# Reading minibinder substitutions against a Thermus transposase family protein

The target is a transposase family protein from Thermus.

Target sequence: MGKRGFPRREPSPKEVLTHCLRLAQEVAPPTPTGRRGRPWRYSHALYLALLLFRAFYKLTYRKTEAVVQDLMEDPFPSHQSLARYALKHLDPKLLEALLERLSRELEAHLGRVKSYV

Starting binder sequence: HLSRREREEIIRVWGFSLDAARAYLIMLLEGGGNLDNVDFSRLAELFEDKLEEIEEAGLTSEAARRLRRNARRIIRLARELAEAQRALAAAQ

A model of the two together, with the target as the first chain:
């Protein structure tokens, strides 16, 4: 029975987080490291991934932290740090890059589908 | 330094962009991570609804113009994919 013949499985929160991390890593700039400045403890990619996760499940910042606490092995920002990032450091160009990345995925897939017709 | 109004518009542009990315993630993940399983007609409708919201917000910034442009491109690609998938199914 093919994929079209079965209900799709609902993705687990860990699967969702994994995809958020992958997409964020592909579009986020490297963590700033100045010669006189301390590097950020957490990357742009990690912050963006957590904001995507929060948006996917429509969570509060506190609930995002609580859920992700059970999913991540590595340290990650608190709900206060995540909220601060969203107010002070979020650059619309990061989301623009994400949408352009998504557009390129669709364009590539269109080329593959058209090659079979 | 950004003015209060400029900061408020960036926050709104961010919110709309995040909602658009969410819609795409929902469709992709519900398809099991496989673009062959995505309902592109529905994806186009979700982005059309989002684009309408963005246009009703009356945002005039460069970031808002790029957001609308990206949304329109995604809508076009999704519609082309829906058509191409239908053509492929009819040929099989």
């Amino acid at each position: 029975m093919g994929k079209r013949g079965f209900p799709r499985r609902e993705p687990s929160p860990k699967e969702v987080l994994t995809h958020c991390l992958r997409l964020a890593q592909e579009v986020a700039p490297p963590t700033p490291t100045g010669r006189r400045g301390r590097p950020w403890r957490y990357s742009h990619a990690l912050y963006l991934a957590l904001l995507l996760f929060r948006a996917f499940y429509k969570l509060t910042y506190r609930k995002t932290e609580a859920v992700v606490q059970d999913l991540m092995e590595d340290p990650f920002p608190s709900h206060q740090s995540l909220a601060r990032y969203a107010l002070k450091h979020l650059d619309p160009k990061l989301l623009e890059a994400l949408l352009e990345r998504l557009s390129r995925e669709l364009e590539a897939h269109l080329g593959r589908v058209k090659s079979y017709v | 330094h950004l003015s209060r109004r400029e900061r408020e518009e960036i926050i709104r542009v961010w919110g709309f962009s995040l909602d658009a990315a969410r819609a795409y993630l929902i469709m992709l993940l519900e398809g099991g991570g496989n673009l062959d399983n995505v309902d592109f007609s529905r994806l186009a409708e979700l982005f059309e609804d989002k684009l309408e919201e963005i246009e009703e917000a009356g945002l005039t910034s460069e970031a808002a113009r790029r957001l609308r442009r990206n949304a329109r491109r995604i809508i076009r690609l999704a519609r082309e994919l829906a058509e191409a998938q239908r053509a492929l199914a009819a040929a099989q």

Every structure, contact and binding outcome below is computed rather than measured in an experiment.

## Trial 1: I11->E

Q: What happens when I11->E puts a charged side chain in the binder's first helix?

A: Predicted binding is improved, and E11 is carried forward. Neither residue keeps a steady contact with the target, so direct contacts do not explain the gain. Elsewhere, binder L43 now meets target L106, and binder F47 meets target L99 and L102, which may reflect an indirect change in fit.

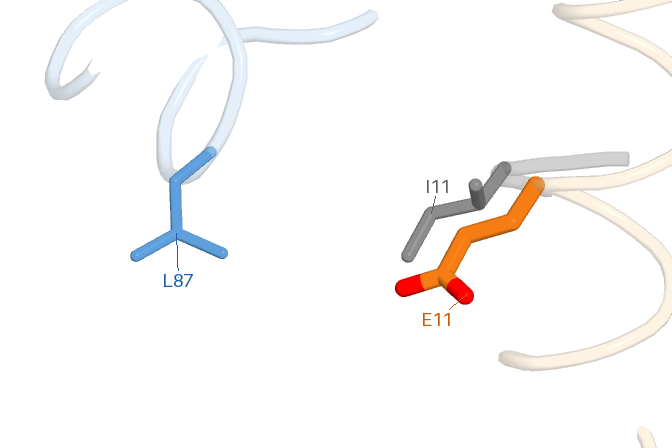
Binder I11->E near target L87, with the old side chain gray, the new one orange and the target blue. Throughout, dashed lines are the polar contacts of just the one model drawn; the discussion ignores those that don't recur across predictions.

## Trial 2: E30->Q

Q: How does the design respond when E30->Q removes a charge from the first helix?

A: Predicted binding is essentially unchanged, so E30 stays. In the best design so far, the glutamate only grazes target R8, and glutamine brushes target R9 just as lightly. Trading one marginal contact for another appears to matter little.

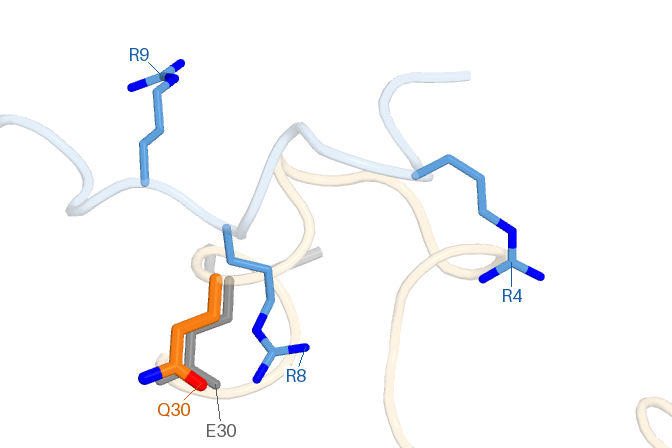
Binder E30->Q with target R4, R8 and R9.

## Trial 3: R22->H

Q: What does R22->H, also in the first helix, do?

A: The variant ranks lower, and R22 is retained. Arginine lies against target A55 and F56 and hydrogen-bonds to their backbone, despite the nearby positive charge of target K58. The shorter histidine keeps only the contact with F56. Losing the hydrogen bonds is a likely cost, though other contacts shift too, with binder L29 leaving target F56.

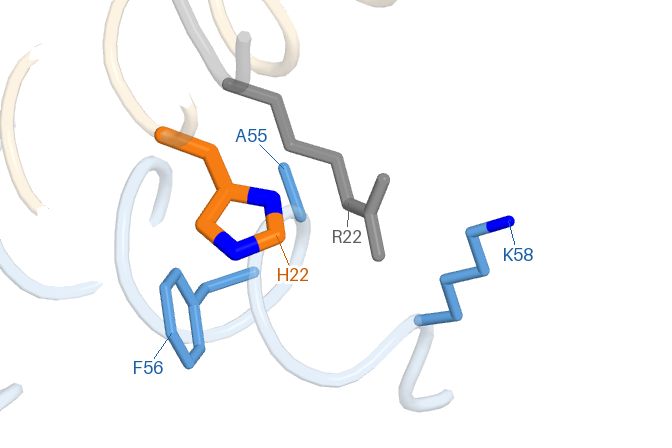
Binder R22->H beside target A55, F56 and K58.

## Trial 4: D39->A

Q: What follows when D39->A trims a side chain in a binder loop?

A: Predicted binding is reduced, so D39 stays. Aspartate makes only glancing contact with target K3, while alanine has no steady partner, and binder L88 loses target V117. These small changes do not clearly explain the result. Aspartate may help shape the loop or complement the target's positively charged N-terminal stretch.

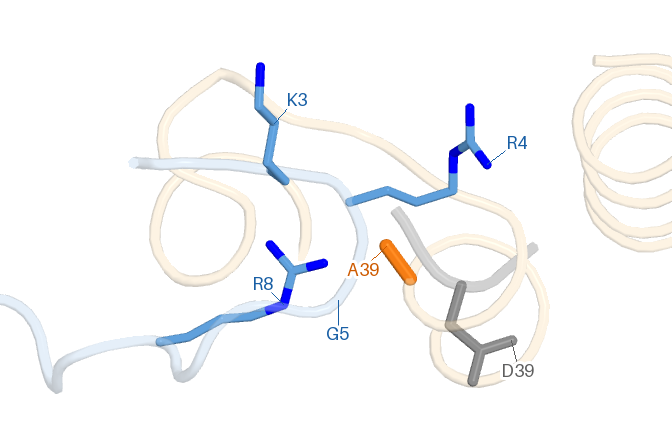
Binder D39->A with target K3, R4, G5 and R8.

## Trial 5: A20->I

Q: How does a larger hydrophobic side chain fare in the first helix, with A20->I?

A: It ranks higher, and I20 joins E11 in the best design so far. Both alanine and isoleucine touch target L99, but isoleucine offers more nonpolar surface and may fill the space better. Other packing rearranges: binder Y24 gains target L106 and binder I74 gains target S103, while binder L18, L25 and L43 give up some contact.

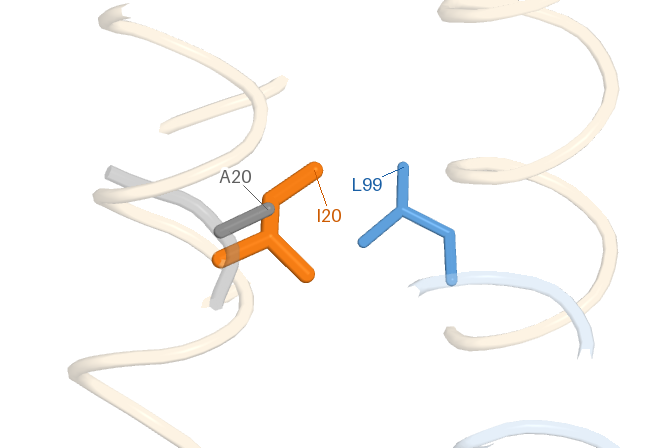
Binder A20->I next to target L99.

## Trial 6: L29->Y

Q: What is the effect of L29->Y, which adds an aromatic ring late in the first helix?

A: Predicted binding is sharply reduced, and L29 is kept. Leucine nestles among target P11, V16, H19 and F56. Tyrosine still touches P11 and H19 and adds a hydrogen bond to H19, but it loses V16 and F56. Binder R22 also loses its bond to the backbone of target A55. The longer, flat side chain probably fits this largely nonpolar patch poorly, at a cost the new bond cannot repay.

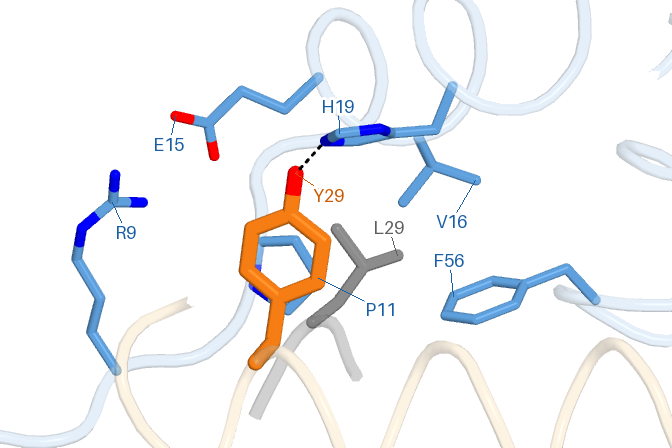
Binder L29->Y among target R9, P11, E15, V16, H19 and F56.

## Trial 7: R22->D

Q: What happens when R22->D reverses a charge in the first helix?

A: The design ranks far lower, so R22 remains. A negative charge might seem a better neighbour for target K58, yet aspartate touches only target F56. It makes neither of arginine's hydrogen bonds to the backbone of target A55 and F56. Being short and lacking a donor group, it presumably cannot engage their carbonyl oxygens.

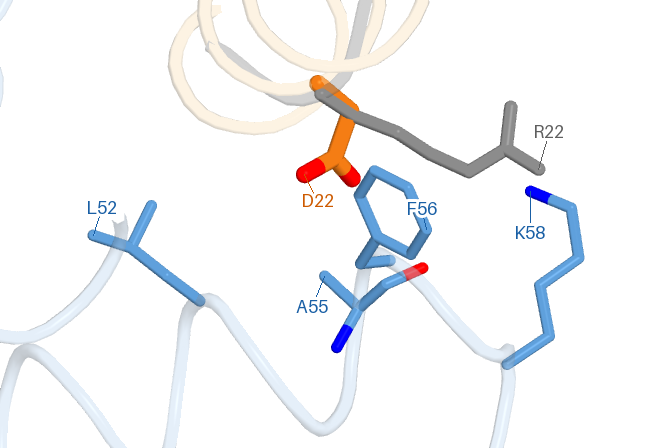
Binder R22->D with target L52, A55, F56 and K58.

## Trial 8: Y24->F

Q: Y24->F removes a hydroxyl group from the first helix. How does it rank?

A: It ranks lower, and Y24 stays. Either ring rests on target L102 and L106, but only tyrosine hydrogen-bonds to target E105. Binder L25 also slips away from target L23. The comparison suggests that tyrosine does two jobs, covering the leucines with its ring and reaching a polar neighbour with its tip.

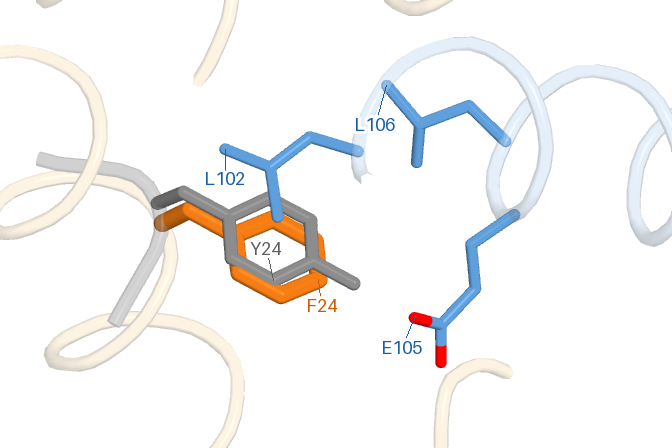
Binder Y24->F beside target L102, E105 and L106.

## Trial 9: R66->H

Q: What does R66->H do in the binder's third helix?

A: It leaves predicted binding about the same and is not adopted. Arginine forms a salt bridge with target E96, whereas histidine touches E96 without one. The bridge may contribute little, or changes elsewhere may offset its loss, such as a new hydrogen bond from binder R7 to the backbone of target L87.

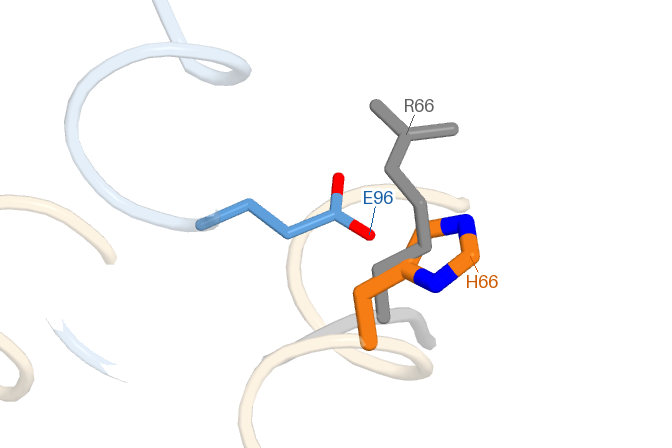
Binder R66->H next to target E96.

## Trial 10: R22->K

Q: How does R22->K, exchanging one positive residue for another in the first helix, turn out?

A: Predicted binding is greatly reduced, and arginine keeps its place. Lysine still touches target F56, but the contacts with target A55 and K58 and the backbone hydrogen bonds disappear. Positive charge alone is apparently not enough. Arginine's broad guanidinium group can donate to neighbouring carbonyls at once, an arrangement that lysine's single amino group may struggle to match.

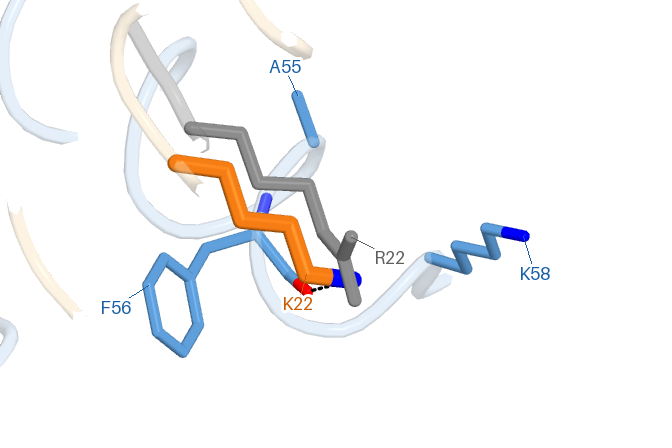
Binder R22->K with target A55, F56 and K58.

## Trial 11: W14->K

Q: What follows when W14->K replaces a large aromatic residue in the first helix with a flexible, charged one?

A: Predicted binding is improved, and K14 is carried forward with E11 and I20. Tryptophan lies against target L90 and L95. Lysine keeps both, adds target P92, and hydrogen-bonds to the backbone of target A86 and L90. Its hydrocarbon stem seems to supply the packing while its amino group reaches carbonyls where a target helix gives way to a loop. Binder L25 also gains target H19 and L52.

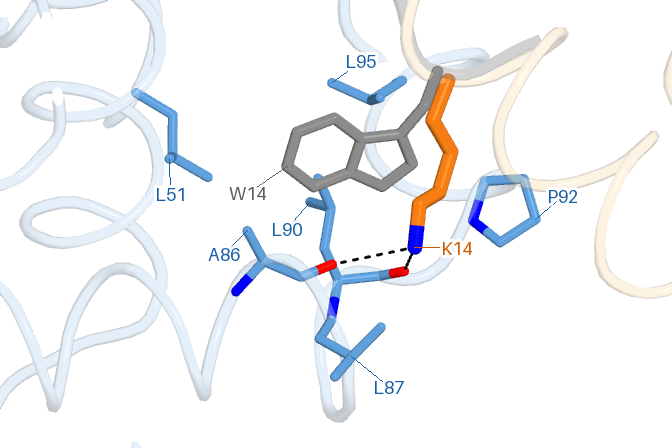
Binder W14->K among target L51, A86, L87, L90, P92 and L95.

## Trial 12: R22->Y

Q: Where does the design rank with R22->Y in the first helix?

A: Far lower than the best design so far, which keeps R22. Tyrosine preserves packing against target A55 and F56, but loses target K58 and the backbone hydrogen bonds. Histidine, aspartate and lysine lack those bonds too, making their loss the most plausible shared explanation.

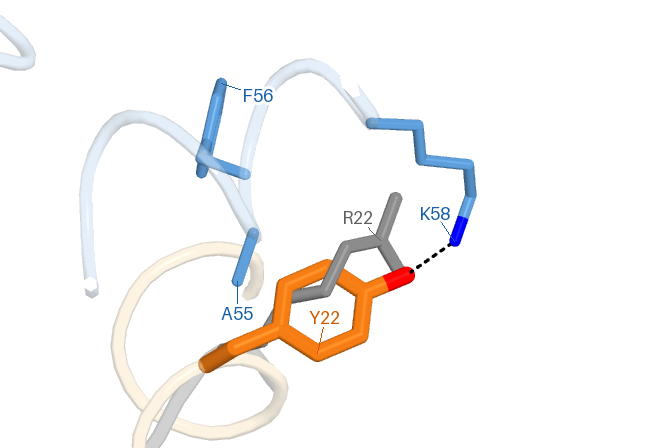
Binder R22->Y beside target A55, F56 and K58.

## Trial 13: Q85->Y

Q: What is the effect of Q85->Y, toward the end of the third helix?

A: The ranking hardly moves, so Q85 stays. Glutamine touches target F6, while tyrosine instead meets target V113 and hydrogen-bonds to target H109. The new partners may simply make up for the old one.

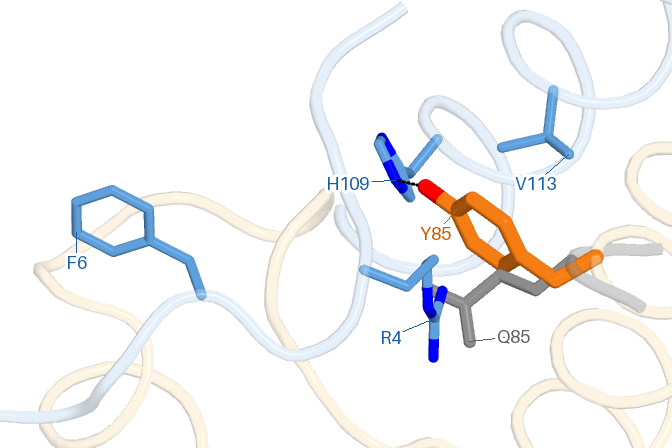
Binder Q85->Y with target R4, F6, H109 and V113.

## Trial 14: I26->M

Q: How does I26->M, swapping a branched side chain for an unbranched one in the first helix, fare?

A: Predicted binding is effectively unchanged, and I26 is retained. Both residues lean on target F56, although binder K14 loses target P92 in the variant. Either nonpolar shape seems adequate against the phenylalanine.

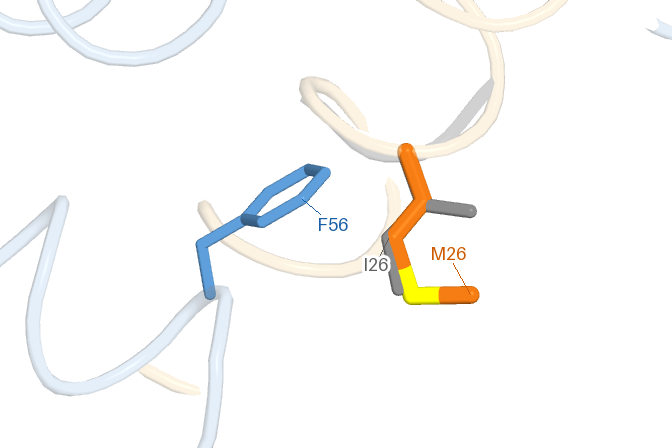
Binder I26->M next to target F56.

## Trial 15: D36->L

Q: What happens when D36->L makes a binder loop residue hydrophobic?

A: The variant ranks about level, so D36 remains. Aspartate hydrogen-bonds to target H109, whereas leucine rests against it, and binder F40 loses target L106. A histidine ring can accommodate both polar and nonpolar partners, which may explain the tolerance.

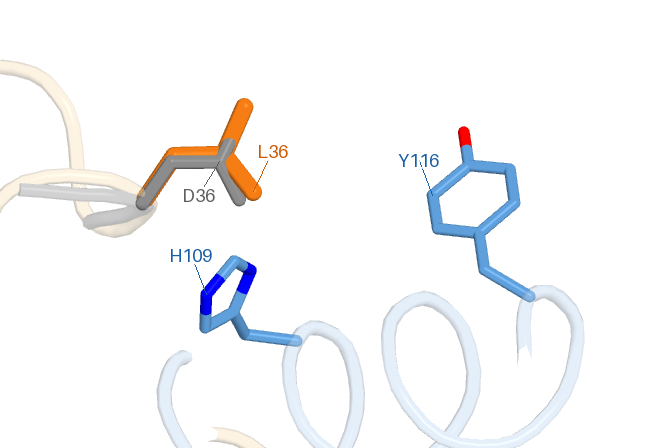
Binder D36->L with target H109 and Y116.

## Trial 16: I74->E

Q: What does I74->E, introducing a charge into the third helix, do?

A: There is little change in predicted binding, and I74 is kept. Isoleucine touches target L99 and S103. Glutamate gives up L99 but stays against S103 and hydrogen-bonds to it, so the polar interaction may balance the lost packing.

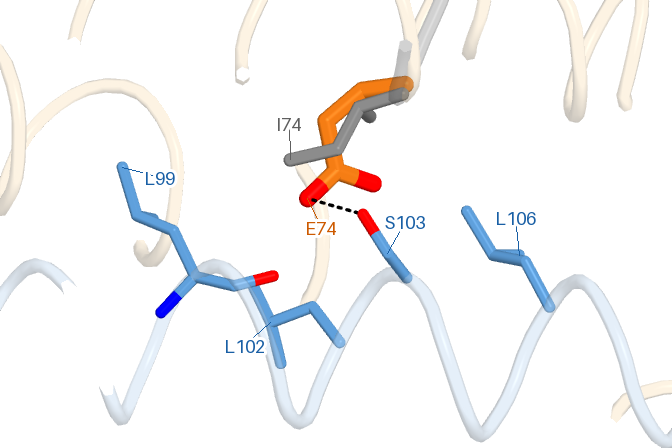
Binder I74->E among target L99, L102, S103 and L106.

## The best design overall

The design from trial 11, carrying I11->E, A20->I and W14->K, is the best overall. It ranks far higher than the start, and its interface is predicted with confidence.

Final binder sequence: HLSRREREEIERVKGFSLDIARAYLIMLLEGGGNLDNVDFSRLAELFEDKLEEIEEAGLTSEAARRLRRNARRIIRLARELAEAQRALAAAQ

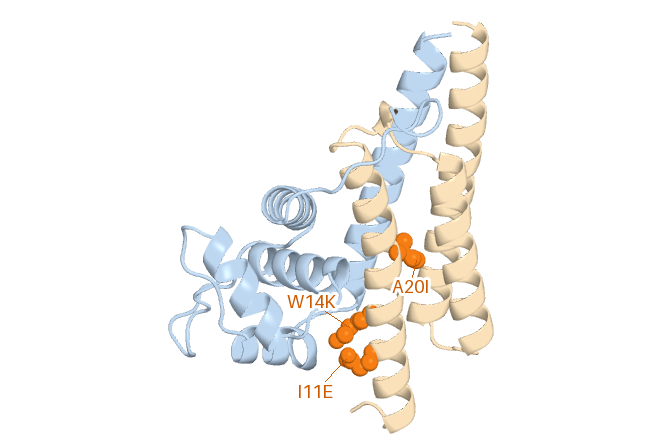
The whole final complex, with the target pale blue, the binder pale orange and the side chains that differ from the start as orange spheres.

## What this target wants from a binder

The predictions favor a first helix that combines nonpolar packing with well-placed hydrogen bonds. The clearest preference is for binder R22, bonded to the backbone of target A55 and F56. They also favor binder K14 at the backbone of target A86 and L90, and binder Y24 with its hydroxyl at target E105. For packing, they prefer binder I20 over alanine against target L99, and binder L29 among target P11, V16, H19 and F56. Acidic residues are favored at binder positions 11 and 39, for reasons the contacts leave unclear.

Binder L25, F40, L77 and L81 supply further modelled packing, though no trial tests them. Binder positions 26, 30, 36, 66, 74 and 85 each tolerate the one alternative tried, without a predicted gain. The changes to avoid, on these predictions, are removing the hydroxyl of binder Y24, trimming D39 to alanine and, above all, putting tyrosine at position 29 or replacing R22 with a side chain that gives up its hydrogen bonds to the target backbone.